Scientist: The target is a prophage protein from Yersiniaceae, and the binder is an antibody Fv.

Target: MHNLTRRTYQLPLDPQTHAVMTADLLACAYQLSLNGDDSTTCFIESLIAVAAERAKNLADMLEVGAIREVRHV

Starting design: VH: QVQLQQPGAELVKPGASVKLSCKASGYTYTGYFMNWVKQRPGQGLEWIGNILFAFGYTNYNERFKSKATLTVDTSSSTAYMQLSSLTSDDSAVYYCARNDVTDRVLAYWGQGTLVTVSA VL: EIVMTQAAPSVPVTPGESVSISCRSSKSVSKLLGGPPLYWFLQRPGQSPQLLIYRASNRSSGVPDRFSGSGSGTAFTLRISRVEAEDVGVYYCLQIHKGTYTFGAGTKLELK

The two are predicted to dock like this:
Amino acid sequence: MHNLTRRTYQLPLDPQTHAVMTADLLACAYQLSLNGDDSTTCFIESLIAVAAERAKNLADMLEVGAIREVRHV
Amino acid sequence: QVQLQQPGAELVKPGASVKLSCKASGYTYTGYFMNWVKQRPGQGLEWIGNILFAFGYTNYNERFKSKATLTVDTSSSTAYMQLSSLTSDDSAVYYCARNDVTDRVLAYWGQGTLVTVSA
Amino acid sequence: EIVMTQAAPSVPVTPGESVSISCRSSKSVSKLLGGPPLYWFLQRPGQSPQLLIYRASNRSSGVPDRFSGSGSGTAFTLRISRVEAEDVGVYYCLQIHKGTYTFGAGTKLELK
């Protein structure tokens, strides 16, 4: 319990929003693979690369700490 | 709960254009294709085309490429299909139907818009 | 261009019977990890179409287990065991090939 002392995540978005955006990138890639043609290959590869990077960054941040921050707007 | 809202009917004159809408609600993702399907009275289903909501990437049935134009407005969660140079052959019900973000294709259907082309 | 053929335009049935509805593709349907991109729909009178089977053999959510799909290559079958009155309607198969969707012409299931 004591290792949860007031860490602030340095994400541009909260973890839930970050996860939803990552999932949406993967959904686009999957849908293009099913519904696209040969011209969509570069888009699919780019979407997967970005989604993989975002997923890795989120996993790394959660490994270091586990405090959610509520942002004021 | 995914819902697709379409207007019930459109009455149009030959030679005109019409822009049909399909408003999606109850869903947060944009990584899905919205499809448009034509059905003339007493006849089968014809796929017109689809559009990936997130990017506006389109696929068209070659038979409809000069007839239909698909667009999206992501801020209002609405897909549009414009039908041009209308003739009596265009009188039909036009469904929007959405893919799931996974492998269920045409999983959610609107109630359809009846387009009647009459002089 | 893909052609999807449903050879029977109409199939009369008695409630409680089992029936099979056939769909043939002019080209072999691609194999994918989740199954071929082959789908079955039911349109009941006065209603929008409803997805029954996706990827040739998977039932969509809420579809009774008396509906099953099978097939590969060019030939696919929808089987309905113990047909009920609510199963009346037109059944369509659909293939996706390189971003193009192609419906069969439909098979009408009618009670005798």

Where do they meet?

Colleague: Mainly along a helical stretch of the target from Val20 to Asn35, the following loop and part of the next helix. H: and L: mark the binder's heavy and light chains, target residues have no prefix, and numbering is sequential along each chain. All structures and outcomes here are computed, with no experimental confirmation.

Scientist: With the starting design as the reference, should I expect H:Thr30→Tyr to boost binding?

Colleague: No, expect little change. This CDR-H1 position loses its side-chain hydrogen bond to Asp24 but keeps the backbone one, suggesting the former is dispensable here. The reference stays.

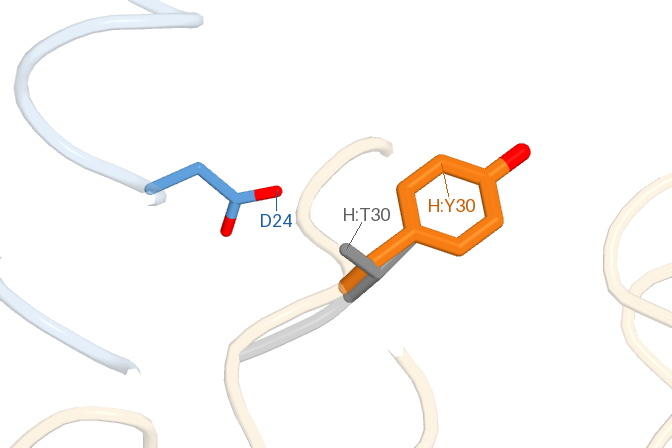
H:Thr30→Tyr beside Asp24, with the old side chain gray, the new one orange and the target blue. Here and below, any dashes link polar atoms that lie close in one sampled model; the discussion ignores those that don't recur across predictions.

Scientist: Is binding preserved, improved or reduced following H:Gly31→Tyr, H:Leu52→Phe and L:Gly99→Leu?

Colleague: Sharply reduced, in the prediction. In the reference, H:Gly31 hydrogen-bonds to Asp24 through its backbone, H:Leu52 rests against Leu32, and L:Gly99 grazes Asn35 and Gly36. The added bulk may not fit, but this candidate cannot be placed reliably enough to tell.

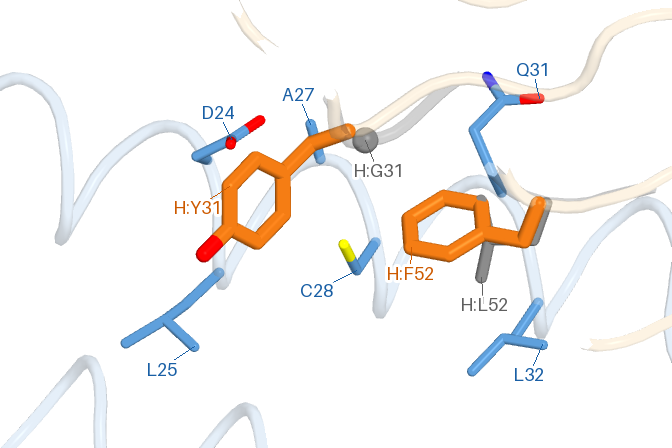
H:Gly31→Tyr and H:Leu52→Phe laid onto the earlier pose, near Asp24, Cys28 and Leu32.

Scientist: Does the candidate with H:Gly31→Asp, H:Asn50→Leu and H:Asn99→Ser hold on more tightly?

Colleague: Seemingly not; its predicted grip loosens greatly, and its position is uncertain. Before, H:Asn50 brushes Asn35 and H:Asn99 hydrogen-bonds to Gln31. Shortening that bonding partner could hurt, as could placing an acid beside Asp24.

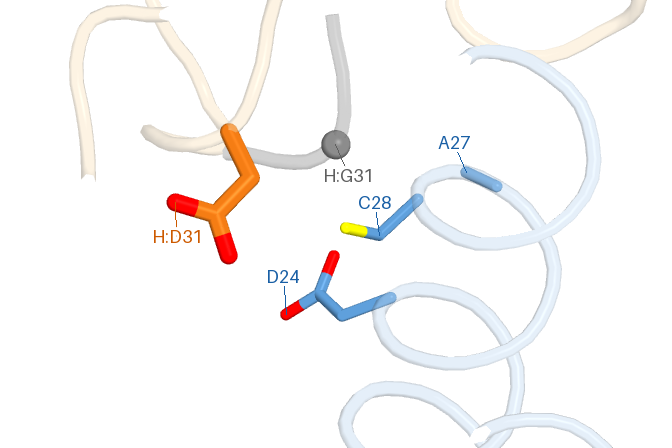
H:Gly31→Asp with Asp24, Ala27 and Cys28.

Scientist: Should I expect a boost from H:Tyr29→Arg, H:Val101→Thr and L:Lys98→Gln?

Colleague: Yes, a boost is predicted, and this becomes the reference. H:Arg29 gives up tyrosine's contact with Val20 but forms a salt bridge with Asp24. H:Thr101 stays against Ala27 while losing a backbone hydrogen bond to Gln31. In CDR-L3, where lysine only skims the target's loop, L:Gln98 and L:Gly99 now bond backbone to backbone with Asn35. No single mutation can take the credit.

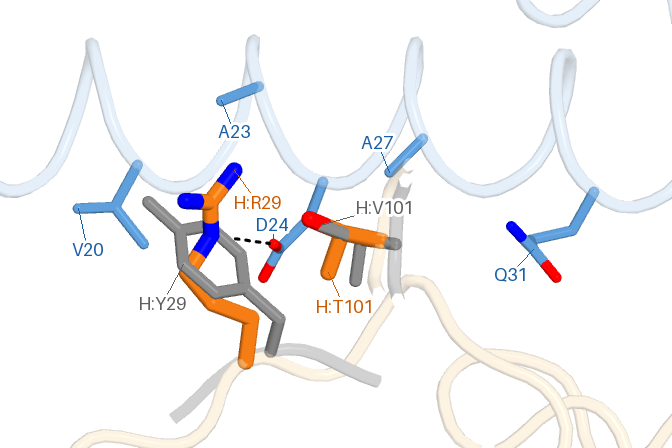
H:Tyr29→Arg and H:Val101→Thr with Val20, Asp24, Ala27 and Gln31.

Scientist: How does binding fare following L:Lys31→Glu, L:Ser60→Asp and L:Gln98→Lys?

Colleague: It is predicted to fall. The first two positions have no lasting target contact before or after, while restoring lysine removes that position's backbone bond to Asn35. H:Thr30 also loses its backbone bond to Asp24. Gains elsewhere, including a bond from H:Asn50 to Asn35, apparently don't compensate.

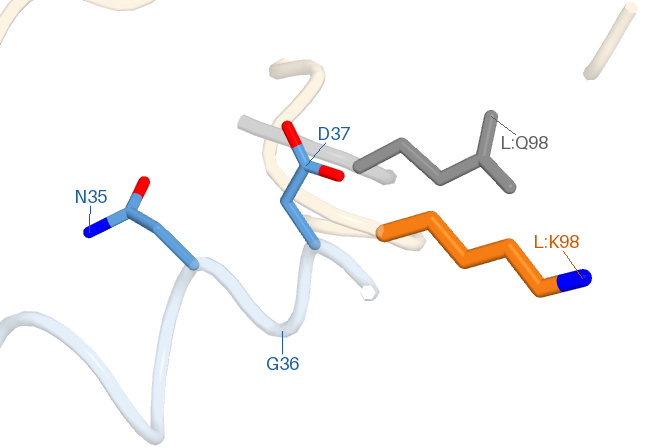
L:Gln98→Lys with Asn35, Gly36 and Asp37.

Scientist: Does the L:Pro37→Ile candidate hold on more tightly?

Colleague: Seemingly yes, as modelled, and it becomes the reference. Proline makes no steady contact from this CDR-L1 position, whereas isoleucine just reaches the hydrophobic Leu34. The benefit may be partly indirect: H:Phe55 gains contact with Leu25, H:Tyr57 meets Thr40, and H:Asp103 hydrogen-bonds to Tyr30.

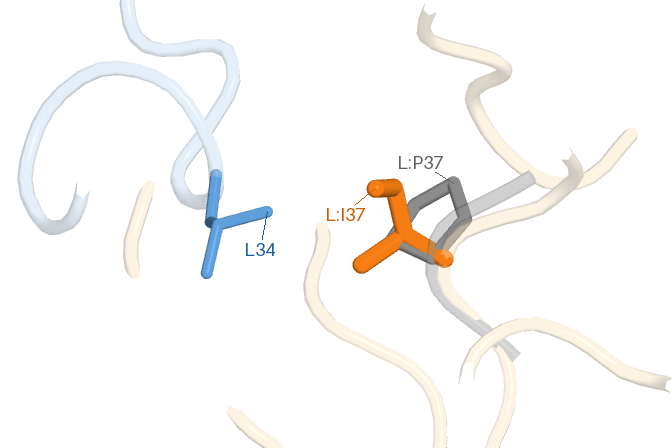
L:Pro37→Ile beside Leu34.

Scientist: Should I expect H:Gly31→Asn to boost binding?

Colleague: No, expect a steep decline. Glycine lightly touches the helix, while asparagine presses against Asp24 and Ala27 and hydrogen-bonds to Asp24. However, neighbouring H:Thr30 loses both its bonds to Asp24, and H:Phe55 leaves Leu25. A side chain here probably disturbs how the loop sits.

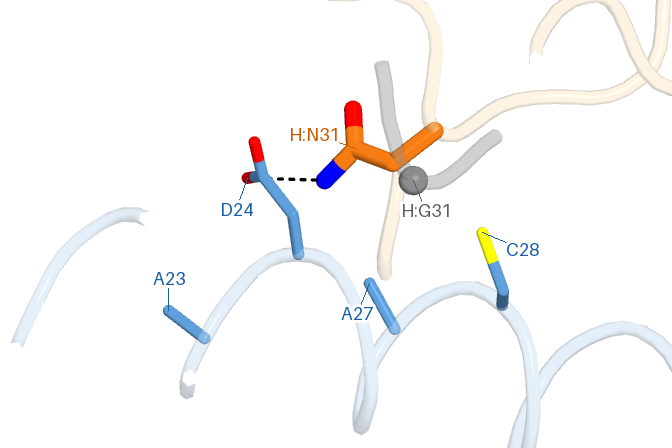
H:Gly31→Asn with Ala23, Asp24, Ala27 and Cys28.

Scientist: Is binding preserved, improved or reduced following H:Phe55→Ser, L:Arg55→Ser and L:Gly99→Glu?

Colleague: Greatly reduced, by prediction, with no dependable placement. In the reference, H:Phe55 covers Leu25, Cys28, Phe43 and Leu47, L:Arg55 hydrogen-bonds to Tyr30, and L:Gly99 pairs with Asn35's backbone. Small, polar serine is a poor match for that hydrophobic patch, though any of the three mutations could be responsible.

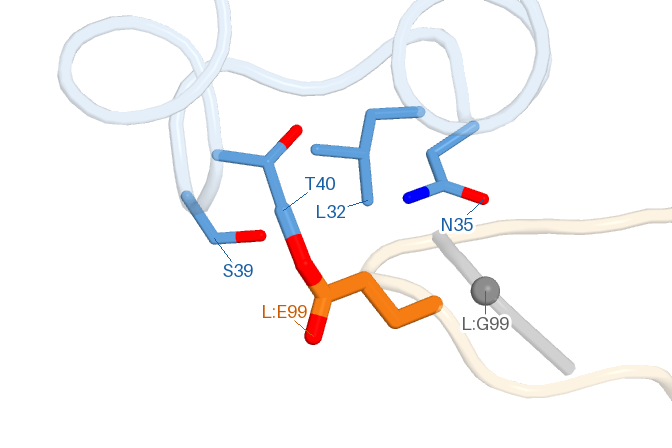
L:Gly99→Glu with Leu32, Asn35, Ser39 and Thr40.

Scientist: Do H:Gly31→Asp, H:Phe33→Val and L:Gly99→Ala give a tighter hold?

Colleague: Seemingly not; the computed grip is far looser, and no trustworthy arrangement emerges. Both glycines lie against the target in the reference, and H:Phe33 rests on Gln31 and Leu32. The mutations may crowd two close approaches while underfilling the ring's space.

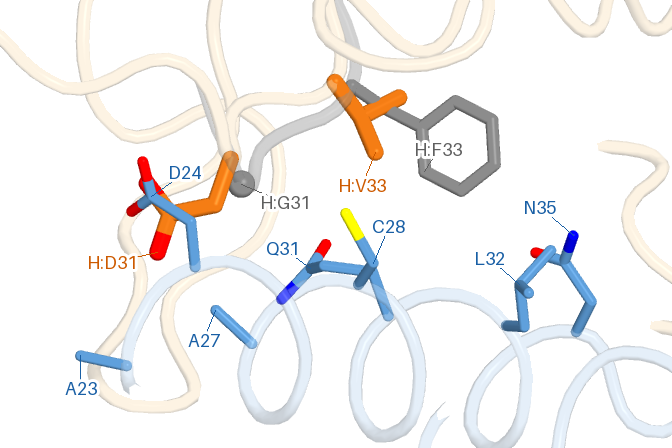
H:Phe33→Val and H:Gly31→Asp laid onto the earlier pose, near Asp24, Gln31 and Leu32.

Scientist: Should I expect a boost from H:Thr30→Ser, H:Tyr32→Phe and L:Tyr101→Arg?

Colleague: No, expect a large decline. Two faint contacts grow: H:Phe32 settles against Ala27 and Gln31, and L:Arg101 hydrogen-bonds to Asn35. But H:Ser30 keeps only the side-chain bond to Asp24, and H:Phe55, H:Tyr57 and H:Thr101 lose Leu25, Phe43 and Ala27 respectively. The local gains may come at the expense of the wider fit.

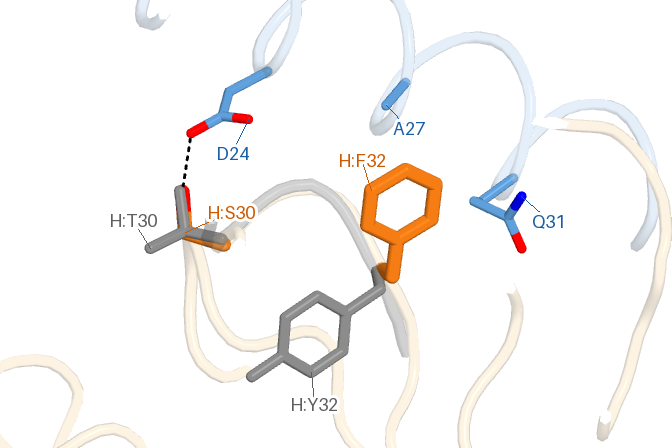
H:Thr30→Ser and H:Tyr32→Phe with Asp24, Ala27 and Gln31.

Scientist: Is binding preserved, improved or reduced following L:Ile37→Asp?

Colleague: Predicted binding is much reduced. Either residue only grazes Leu34, but a charge probably suits that greasy neighbour poorly. H:Asp103 also loses its bond to Tyr30 and H:Tyr57 leaves Phe43, although L:Gln98 gains contacts with Asp37 and Asp38.

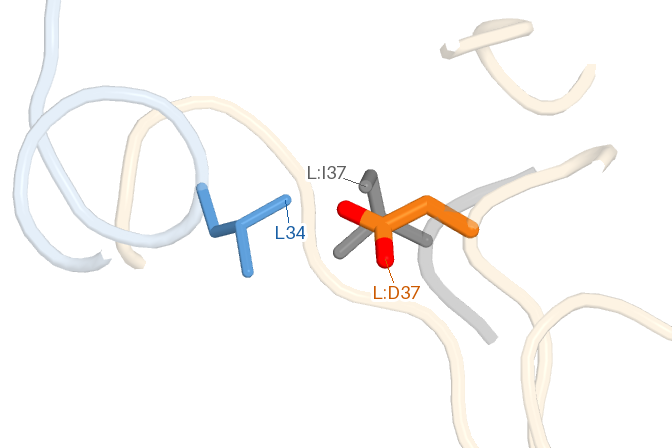
L:Ile37→Asp beside Leu34.

Scientist: Does the H:Thr102→Ser candidate hold on more tightly?

Colleague: Seemingly not; its modelled grip stays similar, so the reference keeps threonine. This CDR-H3 position bonds to Gln31 through its backbone either way, which suggests the methyl group matters little.

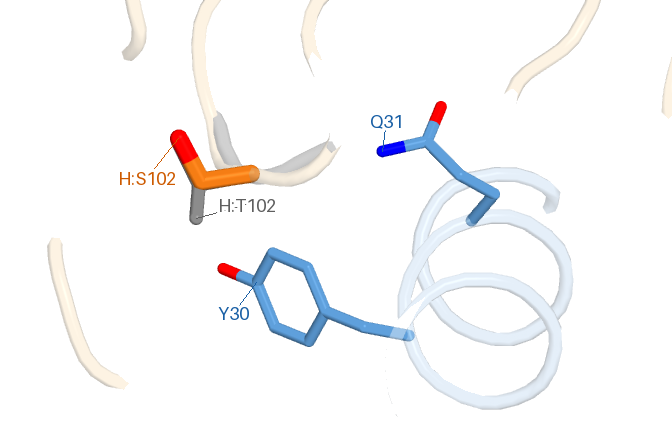
H:Thr102→Ser with Tyr30 and Gln31.

Scientist: Should I expect H:Phe33→Tyr, H:Asn59→Val and H:Asp100→Val to boost binding?

Colleague: No, expect a sharp drop. H:Tyr33 keeps Gln31 but trades contact with Leu32 for a hydrogen bond to Asn35. H:Val59 skims Asn35 just as asparagine does, and H:Val100 loses the backbone bond to Gln31. Poorer anchoring on the helix is a plausible cause.

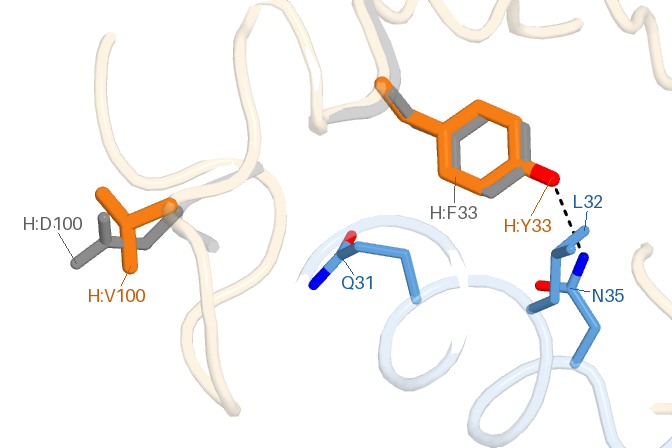
H:Phe33→Tyr and H:Asp100→Val with Gln31, Leu32 and Asn35.

Scientist: What happens to binding following H:Asn59→Tyr, L:Leu32→Ile and L:Gln98→Ile?

Colleague: It improves in the prediction, making this the reference. Where asparagine hardly reaches Asn35, H:Tyr59 lies against it and Asp37, hydrogen-bonding to the latter. L:Ile32 extends leucine's contact with Leu34 to Tyr30 and Ser33. L:Ile98 keeps the backbone bond to Asn35 and adds contact with Asp37. L:Arg55 loses its bond to Tyr30, but the broader combined packing seems to outweigh that.

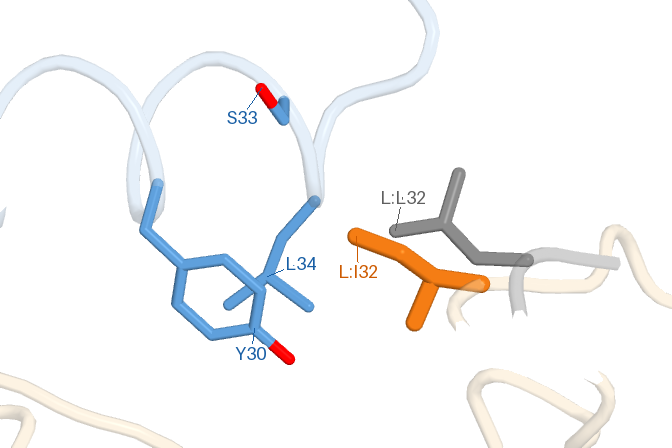
L:Leu32→Ile with Tyr30, Ser33 and Leu34.

Scientist: Does the candidate with H:Phe33→Leu, H:Ala54→Leu and L:Ile98→Asp hold on more tightly?

Colleague: Seemingly not; its predicted grip loosens greatly. H:Leu54 meets Cys28 more fully than alanine, but H:Leu33 loses Leu32. L:Asp98 keeps isoleucine's contacts, which puts it against Asp37, where like charges may repel. H:Tyr59 also loses its bond to Asp37, and H:Gly31 its bond to Asp24.

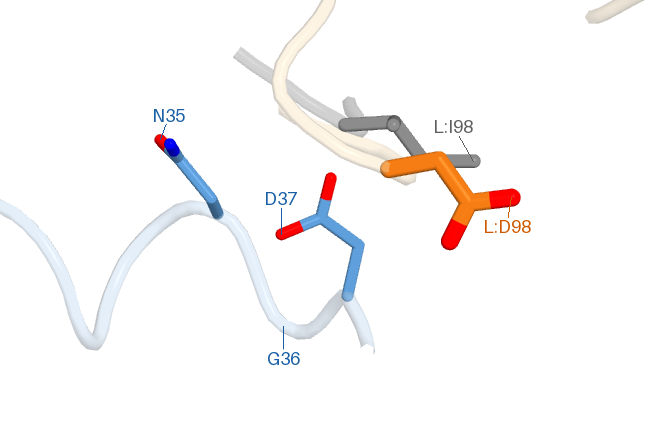
L:Ile98→Asp with Asn35, Gly36 and Asp37.

Scientist: Should I expect H:Arg29→Tyr to boost binding?

Colleague: No, expect about the same, so arginine stays. Tyrosine gives up the salt bridge but lies across Val20, Ala23 and Asp24, apparently an even trade. That cautions against crediting the earlier gain to the salt bridge alone.

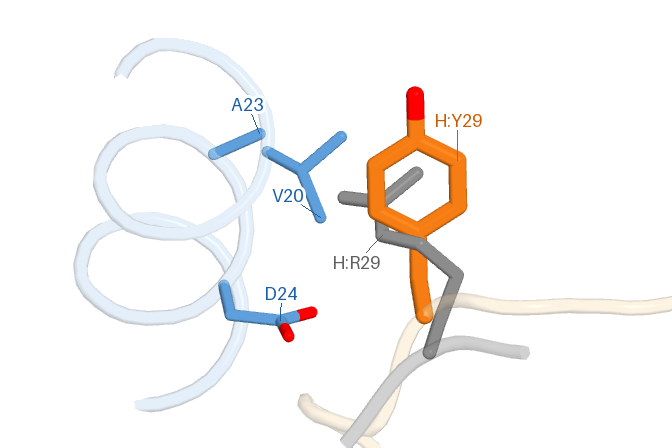
H:Arg29→Tyr with Val20, Ala23 and Asp24.

Scientist: Which design is best overall?

Colleague: The one carrying H:Tyr29→Arg, H:Asn59→Tyr, H:Val101→Thr, L:Leu32→Ile, L:Pro37→Ile and L:Lys98→Ile. It is predicted to bind far better than the start, with moderate confidence in the modelled interface.

Its sequence is: VH: QVQLQQPGAELVKPGASVKLSCKASGYTRTGYFMNWVKQRPGQGLEWIGNILFAFGYTYYNERFKSKATLTVDTSSSTAYMQLSSLTSDDSAVYYCARNDTTDRVLAYWGQGTLVTVSA VL: EIVMTQAAPSVPVTPGESVSISCRSSKSVSKILGGPILYWFLQRPGQSPQLLIYRASNRSSGVPDRFSGSGSGTAFTLRISRVEAEDVGVYYCLQIHIGTYTFGAGTKLELK

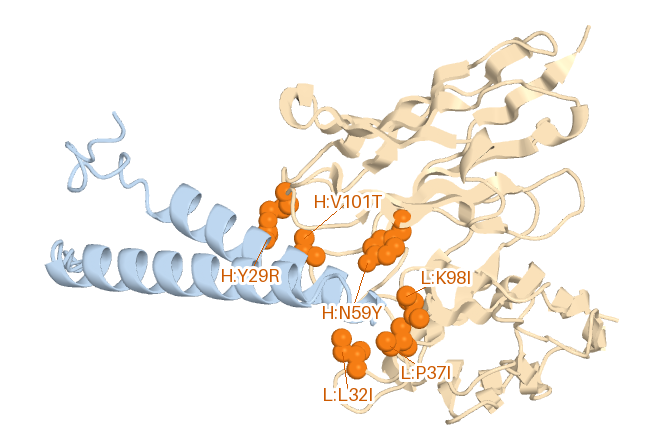
The final complex, with the target pale blue, the binder pale orange and side chains that differ from the start as orange spheres.

Scientist: What does this target want from a binder?

Colleague: The predictions favor backbone hydrogen bonds at three places: H:Thr30 and H:Gly31 to Asp24, H:Asp100 and H:Thr102 to Gln31, and L:Ile98 and L:Gly99 to Asn35. Around these, they favor aromatic rings, with H:Phe33 on Leu32, H:Phe55 on Cys28, Phe43 and Leu47, and H:Tyr59 reaching Asp37. Hydrophobic L:Ile32 and L:Ile37 suit Leu34. There is some latitude at H:Arg29, H:Thr30 and H:Thr102.

The clearest things to avoid, from single mutations, are enlarging H:Gly31 and replacing L:Ile37 with an acid. Replacing H:Phe33, H:Phe55 or L:Gly99, or setting an acid against Asp37, also looks unfavorable, though that evidence comes only from combined mutations.